# Side-chain changes in a minibinder against a Pseudomonadota nuclease

The binder covers a surface of a Pseudomonadota nuclease formed by several strands, their loops and an adjoining helix, where a hydrophobic patch is bordered by polar residues and lysines. The binder has 78 residues and three helices. All structures and binding effects are computed, so experiments might show otherwise.

Target sequence: MTNRFPHSRLLALCVCLASNLVWSAEYTGNVVGVSDGDTVTILDSTNKQHKVRLSGIDAPEKRQSFGTASKENLSNLVFAKVVTVETSKTDRYGREVGKLLVAGQDANLEQVRSGLAWHYKAYEREQPPAERRLYADTEIEAKRLRRGLWDDEMPMPPWEFRKTSRATP

Starting binder sequence: QDNKSVGEQFEEIREFAKNGQFEEMAAKAPELFRKMMRAVRESAEDDDDDDEFDDDDYEMYQKQFAQIMLQILREAQQ

The two are predicted to dock like this:
Amino acid sequence: MTNRFPHSRLLALCVCLASNLVWSAEYTGNVVGVSDGDTVTILDSTNKQHKVRLSGIDAPEKRQSFGTASKENLSNLVFAKVVTVETSKTDRYGREVGKLLVAGQDANLEQVRSGLAWHYKAYEREQPPAERRLYADTEIEAKRLRRGLWDDEMPMPPWEFRKTSRATP
Amino acid sequence: QDNKSVGEQFEEIREFAKNGQFEEMAAKAPELFRKMMRAVRESAEDDDDDDEFDDDDYEMYQKQFAQIMLQILREAQQ
Repeated sequence: MTNRFPHSRLLALCVCLASNLVWSAEYTGNVVGVSDGDTVTILDSTNKQHKVRLSGIDAPEKRQSFGTASKENLSNLVFAKVVTVETSKTDRYGREVGKLLVAGQDANLEQVRSGLAWHYKAYEREQPPAERRLYADTEIEAKRLRRGLWDDEMPMPPWEFRKTSRATP
Repeated sequence: QDNKSVGEQFEEIREFAKNGQFEEMAAKAPELFRKMMRAVRESAEDDDDDDEFDDDDYEMYQKQFAQIMLQILREAQQ
């Protein structure tokens, strides 16, 4: 072998040359905690902690309707399990932003499918087009089936809820 | 002992269950759970978010961990 990289995963990373995805990375670890419906704590194989915000979604806040349900659903999906984390960036608060895969299943998408998180469109242009369409279509289906937060006729988005709750000192 | 990953410790517990070593499983599982909870608590302390680790969180994790242990036992009987 010429040691040009193991071809499977490294070639996939190289194929993403045309975008800002050159900085994407993958690692595995166990989810040891779920802070809310879009944030987890992971320990990797060296026992290093990673705080990960699930990319492409926005879950109800802890004190918001469906906040506890969203947190519990994510915990049921990922707690204590081995996950693959596909990180795309680090946010301003030092959290990794990424997608969690559990046995090949996209946990971010499952939160949307269950009606326990919104597809986050407003400020996220980093989602590959096919994934963006999949998340959008999955959200539409959750609405049609009245899953989770969509059982409410006028659910408040978390970004609006955050505006009203920050008004109290 | 603390050098083992969480994944490695789950594998050890699965092997204990498979071999009928239930006392070893019962001793090891609480140690693993405490390691996981220590990491969560440390993560919460380093964060500026309102992300508290409270008694409700602990109870949720404890219940889910117990369900995982039961599933490991069921799988060992197959």

Each trial alters the baseline, the best design so far, and is compared with it. Changes always refer to the binder.

## p.Ala39Gly and p.Asp47Lys

In binder helix 2, Ala39 rests against target Leu43 and Gln49, and Asp47 forms a salt bridge with target Lys51. In silico, the variant's affinity declines sharply relative to the baseline. No reliable bound structure emerges. Glycine may loosen the helix, and the new lysine may repel target Lys51.

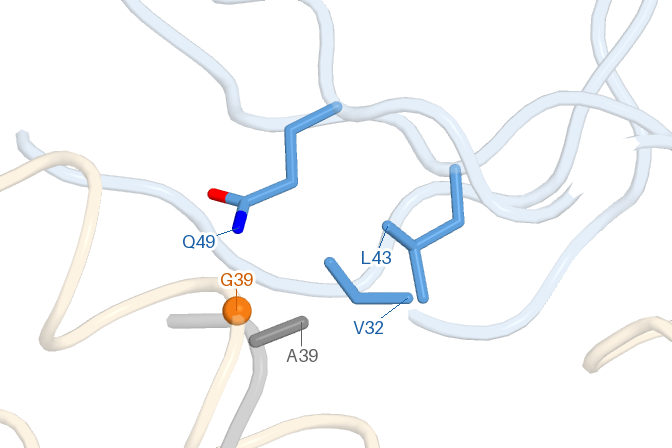
The p.Ala39Gly site, with the old side chain in gray, the new in orange, and target Val32, Leu43 and Gln49 in blue. The close-ups each come from a single predicted structure, whose polar contacts are dashed; a bond that most other predictions lack is treated as absent in the text.

## p.Met36Leu and p.Asp51Glu

Binder Met36, in helix 2, contacts target Val32, Phe79 and Ala80, while loop residue Asp51 bonds to target Ser35 and Lys51. The changes are predicted to weaken binding greatly. Leu36 retains only target Val32, Glu51 pairs instead with target Lys62, and two hydrogen bonds to target Asn47 disappear. Leucine may lack the reach to span the patch, although either change could be responsible.

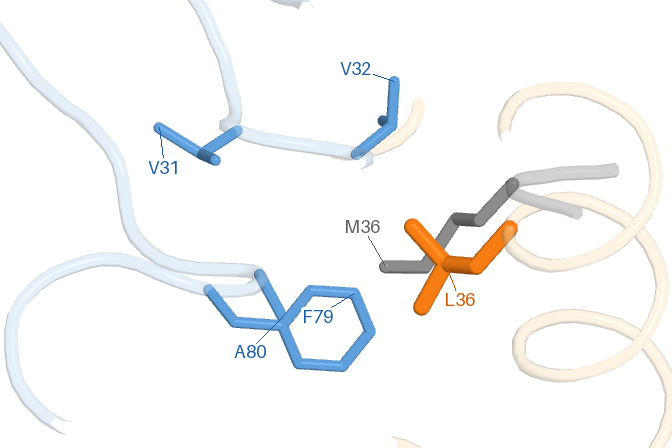
The p.Met36Leu site with target Val31, Val32, Phe79 and Ala80.

## p.Asp51Arg and p.Gln64Val

Binder Asp51 engages target Ser35 and Lys51. Gln64, in binder helix 3, hydrogen-bonds to target Ser75 and Asn76 and lies against Phe79. With these changes, the modelled association seems to deteriorate severely, and the binder cannot be placed with confidence. Valine's side chain cannot form hydrogen bonds, and arginine probably suits the nearby target lysines poorly.

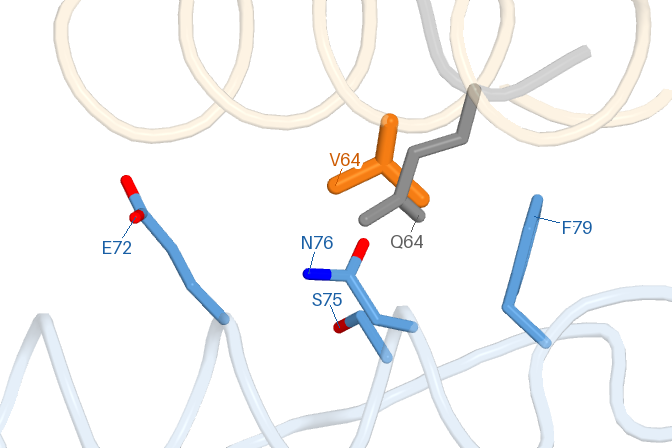
The p.Gln64Val site with target Glu72, Ser75, Asn76 and Phe79.

## p.Met36Ser and p.Gln64Arg

Binder Met36 and Gln64 both touch target Phe79, and Gln64 also bonds to the target helix. Binding-wise, the variant is predicted to be heavily impaired. Its position on the target is uncertain. Serine plausibly leaves the hydrophobic patch uncovered, while arginine may not reproduce glutamine's hydrogen bonds.

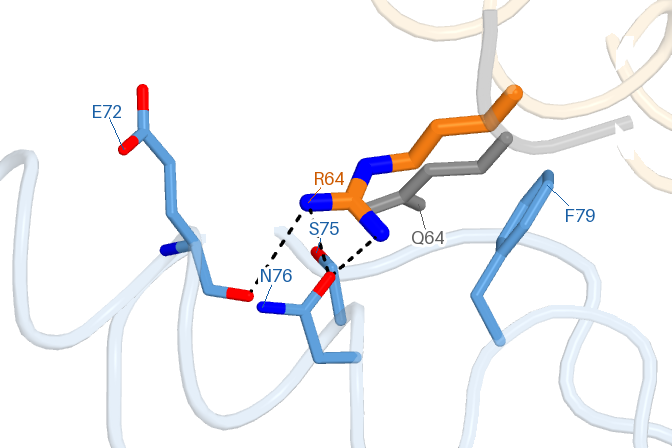
The p.Gln64Arg site with target Glu72, Ser75, Asn76 and Phe79.

## p.Glu42Gln and p.Asp46Glu

In binder helix 2, Glu42 hydrogen-bonds to target Gln49, and Asp46 has no lasting target partner. In silico, affinity improves over the baseline, and both changes are carried forward. Each new residue only grazes target Gln49, and binder Ala39 stops packing against it, so the contacts do not explain the gain. Glutamate favors helices more than aspartate does, which may help.

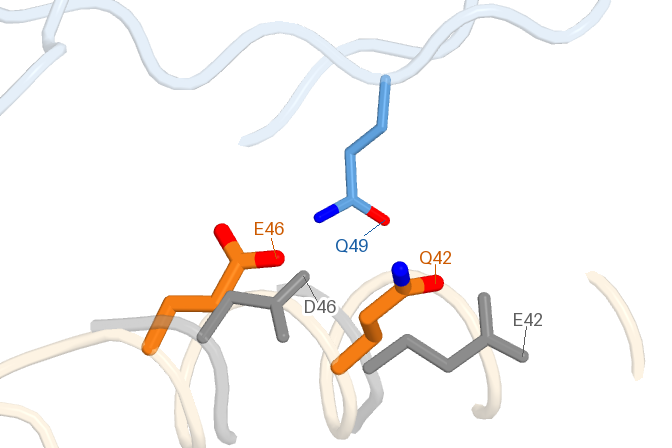
The p.Glu42Gln and p.Asp46Glu sites with target Gln49.

## p.Asn3Asp and p.Val6Thr

The backbone of binder loop residue Asn3 bonds to target Asn47, and Val6, in helix 1, contacts target Asn30 and Leu43. The pair is expected to weaken binding substantially. Asp3 scarcely reaches target Asn47, and Thr6 keeps only Asn30. A looser hold here may outweigh new contacts from binder Asp47 to target Arg95 and binder Met60 to target Lys71.

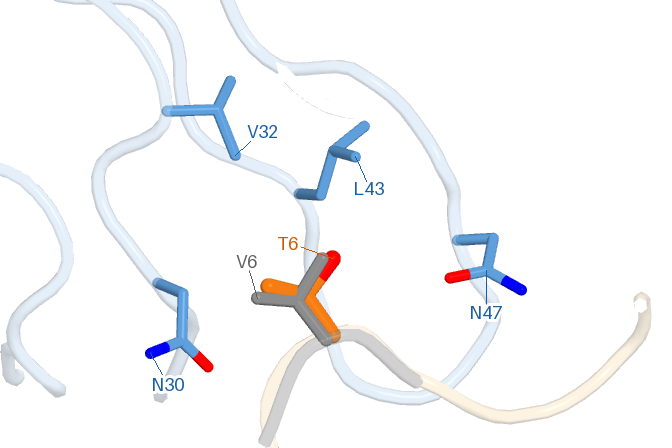
The p.Val6Thr site with target Asn30, Val32, Leu43 and Asn47.

## p.Met36Glu and p.Ala39Gln

Binder Met36 covers target Val32, Phe79 and Ala80, and Ala39, a helical turn away, meets target Leu43. With these changes, the computed association seems to deteriorate drastically. No dependable arrangement is found. Burying a charge on the patch is probably costly, and glutamine may be too large for alanine's place.

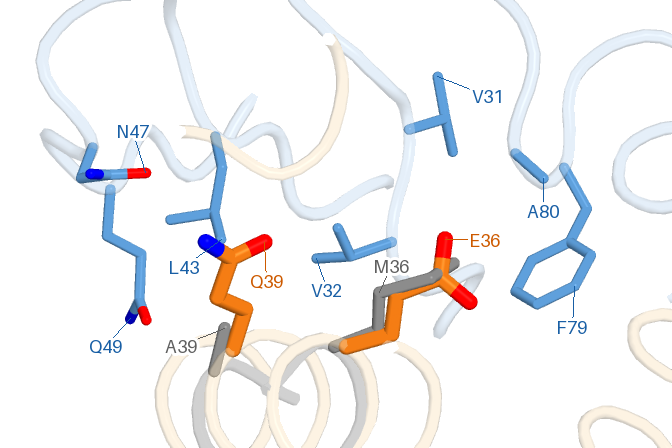
The p.Met36Glu and p.Ala39Gln variant overlaid on the earlier design's pose, with target Val32, Leu43, Gln49, Phe79 and Ala80.

## p.Ser5Glu and p.Asp48Asn

Both positions lie in binder loops: Ser5 touches target Ser45, and Asp48 makes no persistent contact. Predicted binding is strongly impaired. Glu5 still touches target Ser45 and Asn48 remains free, while binder Asp51 and Glu52 gain hydrogen bonds to target Lys62 and Ser35, respectively. These contacts leave the loss unexplained.

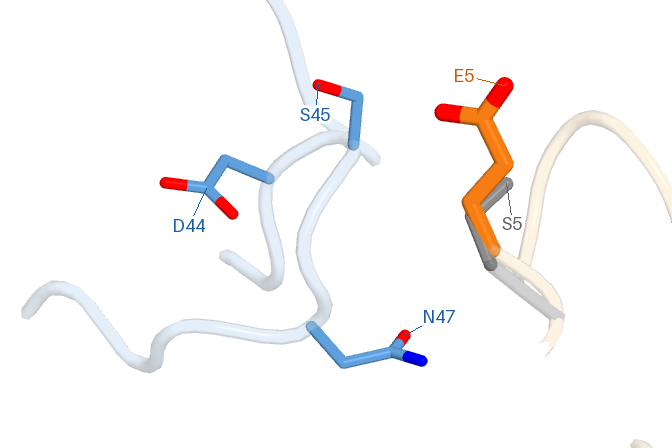
The p.Ser5Glu site with target Asp44, Ser45 and Asn47.

## p.Met36Phe and p.Glu46Gln

Binder Met36 sits on the hydrophobic patch, whereas Glu46 only brushes target Gln49. In silico, affinity falls far below that of the baseline. The complex is too uncertain for contacts to be assigned. A rigid ring may fit less well than flexible methionine, though p.Glu46Gln could also contribute.

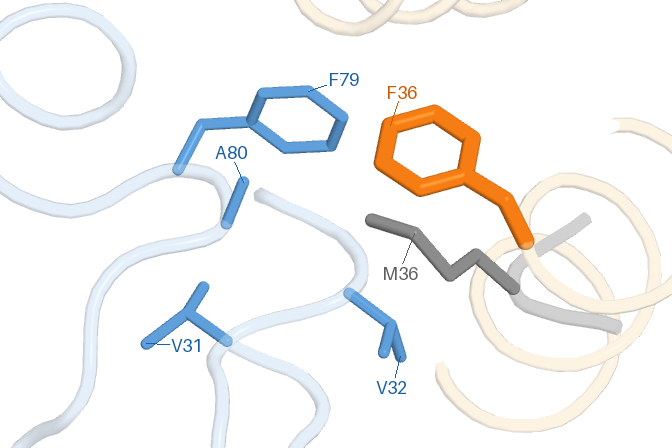
The p.Met36Phe site overlaid on the earlier design's pose, with target Val31, Val32, Phe79 and Ala80.

## p.Ser5Phe and p.Ile68Leu

Binder Ser5 adjoins target Ser45, and Ile68, in helix 3, leans on target Phe79. The changes greatly weaken modelled binding. Phe5 stays against target Ser45, while Leu68 meets target Ala80 instead of Phe79. Reduced cover of Phe79 or added bulk in the binder's first loop could account for this.

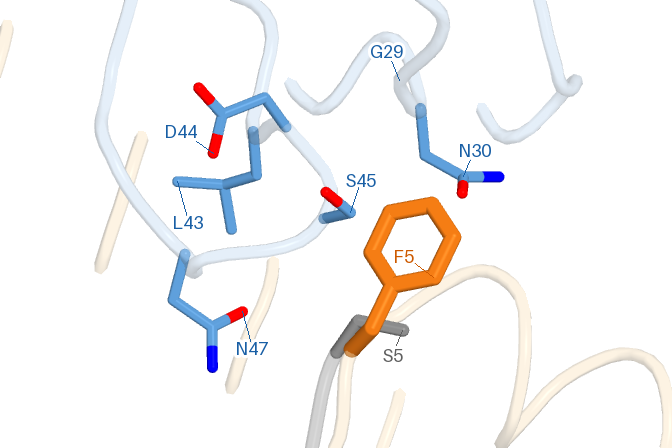
The p.Ser5Phe site with target Asn30, Leu43, Ser45 and Asn47.

## p.Gly7Ala and p.Asp57Thr

Gly7, in binder helix 1, makes a backbone hydrogen bond to target Asn30, and Asp57, in helix 3, forms a salt bridge with target Lys71. With these changes, the predicted association seems to improve, and both join the baseline. Ala7 keeps the backbone bond, and Thr57 both hydrogen-bonds to and lies against target Lys71. Binder Ala39 and Gln42 engage target Gln49. Alanine may steady its helix, and threonine may suit both the tip and the hydrocarbon stem of lysine, but their contributions cannot be separated.

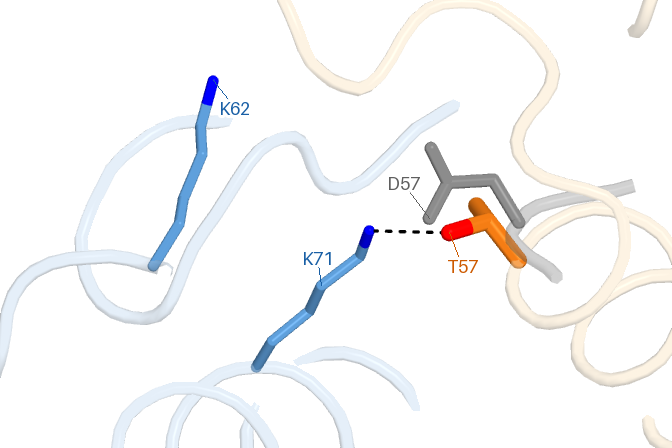
The p.Asp57Thr site with target Lys62 and Lys71.

## p.Met36Phe and p.Ile68Glu

Binder Met36 spans target Val32, Phe79 and Ala80, and Ile68 now only skims the last two. Binding-wise, the variant is expected to be severely impaired. Phe36 keeps all three partners and Glu68 forms a salt bridge with target Lys81, but the binder shifts, losing backbone bonds to target Asn30 and Asn47. Accommodating the ring or the new charge pair may pull the binder's N-terminal end away.

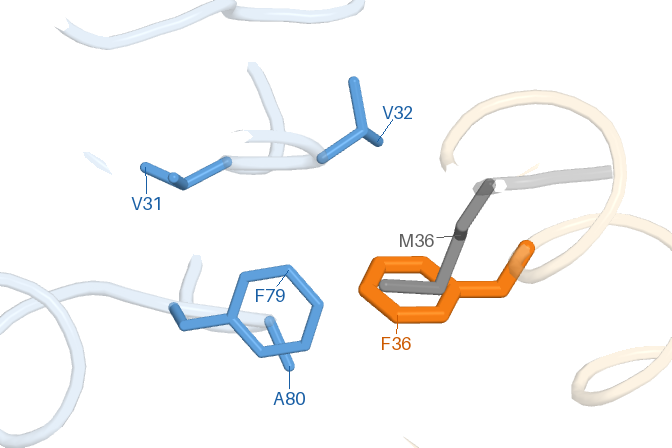
The p.Met36Phe site with target Val31, Val32, Phe79 and Ala80.

## p.Met36Tyr and p.Ser43Lys

In binder helix 2, Met36 occupies the hydrophobic patch, and Ser43 hydrogen-bonds to target Thr41 and Lys51. In silico, affinity drops steeply from the baseline, with no trustworthy placement of the binder. Tyrosine may crowd the patch, and lysine probably brings an unfavorable charge close to target Lys51.

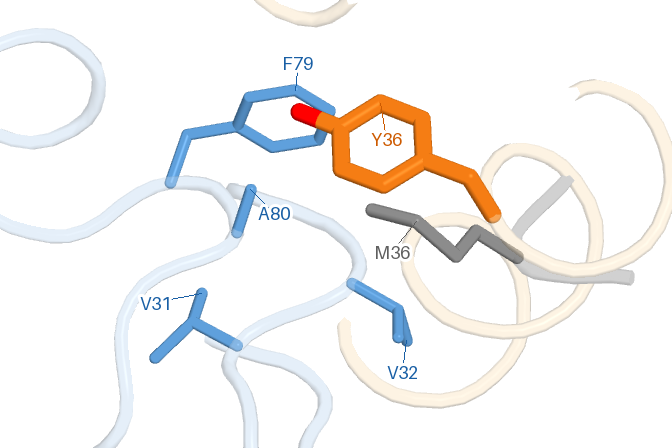
The p.Met36Tyr site overlaid on the earlier design's pose, with target Val31, Val32, Phe79 and Ala80.

## p.Ser5Asn and p.Met36Leu

Binder Ser5 contacts target Ser45, and Met36 bridges target Val32, Phe79 and Ala80. The changes are predicted to weaken binding greatly. Asn5 preserves its contact, but Leu36 again reaches only target Val32. Backbone bonds to target Asn47 are lost, and binder Val6 leaves target Leu43. The recurrence suggests that leucine fits poorly, although it is never tested alone.

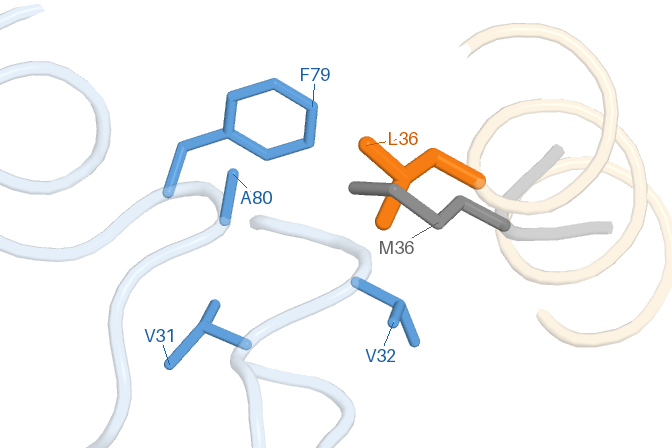
The p.Met36Leu site with target Val31, Val32, Phe79 and Ala80.

## p.Asp47Asn and p.Glu52Leu

Binder Asp47 ends helix 2 and pairs with target Lys51, while Glu52, in the following loop, has no stable contact. With these changes, the computed association seems to improve, and both are kept. Asn47 hardly meets target Lys51, but Leu52 settles against target Gly33, Val34 and Thr41. Binder Asp49 and Asp51 gain hydrogen bonds to target Ser35 and Lys71, respectively. Leucine may anchor the loop on the strands, offsetting contacts lost at target Leu43, Asn47 and Gln49, though asparagine may share the credit.

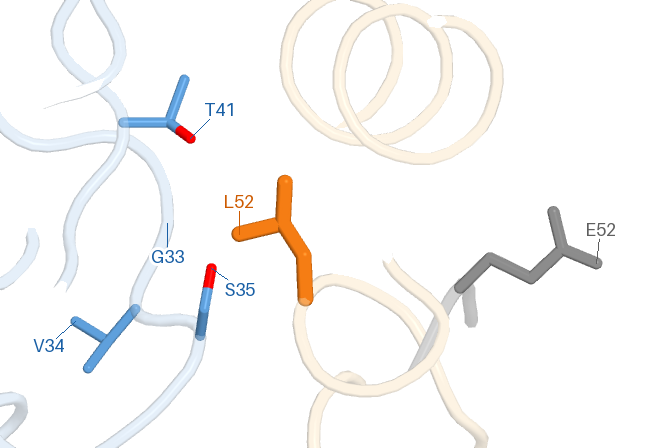
The p.Glu52Leu site, with the earlier binder overlaid on the variant's pose beside target Gly33, Val34, Ser35 and Thr41.

## The combined changes

The best design carries p.Gly7Ala, p.Glu42Gln, p.Asp46Glu, p.Asp47Asn, p.Glu52Leu and p.Asp57Thr. It is predicted to bind far better than the starting binder, and its interface is modelled with confidence.

Final binder sequence: QDNKSVAEQFEEIREFAKNGQFEEMAAKAPELFRKMMRAVRQSAEENDDDDLFDDDTYEMYQKQFAQIMLQILREAQQ

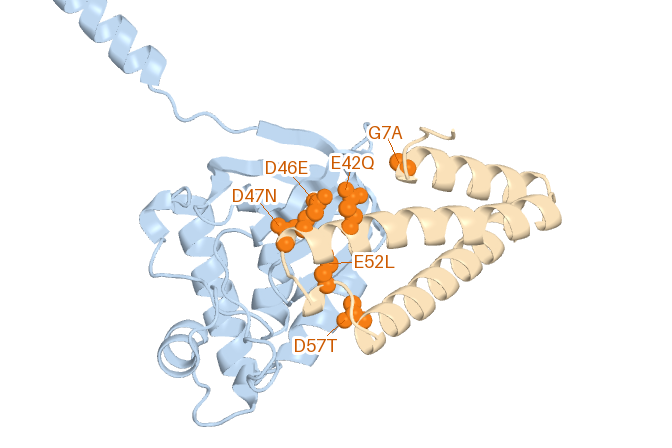
The whole final complex, with the target in pale blue, the binder in pale orange and side chains differing from the start as orange spheres.

## What the target wants from a binder

The predictions favor nonpolar cover of target Val32, Phe79 and Ala80, supplied by flexible binder Met36 together with Phe10, Met37, Val40 and Tyr61. Around this core, they favor small Ala39 against target Leu43, the Gln64 amide at target Ser75 and Asn76, and an N-terminal segment that keeps Ser5, Val6 and its backbone bonds to target Asn30 and Asn47.

The favored design also places hydrophobic Leu52 on the target strands, Thr57 at target Lys71, and acidic loop residues Asp49, Asp51 and Asp54 near target Lys51 and Lys62. Binder Ala7 and Glu46 may help by supporting their helices.

Because every change is tested in a pair, preferences at single positions remain inferences. Within that limit, the predictions argue against shorter, charged or aromatic replacements for binder Met36, against giving up Ala39 or Gln64, and against positive charges at binder positions 43, 47 and 51, near target Lys51.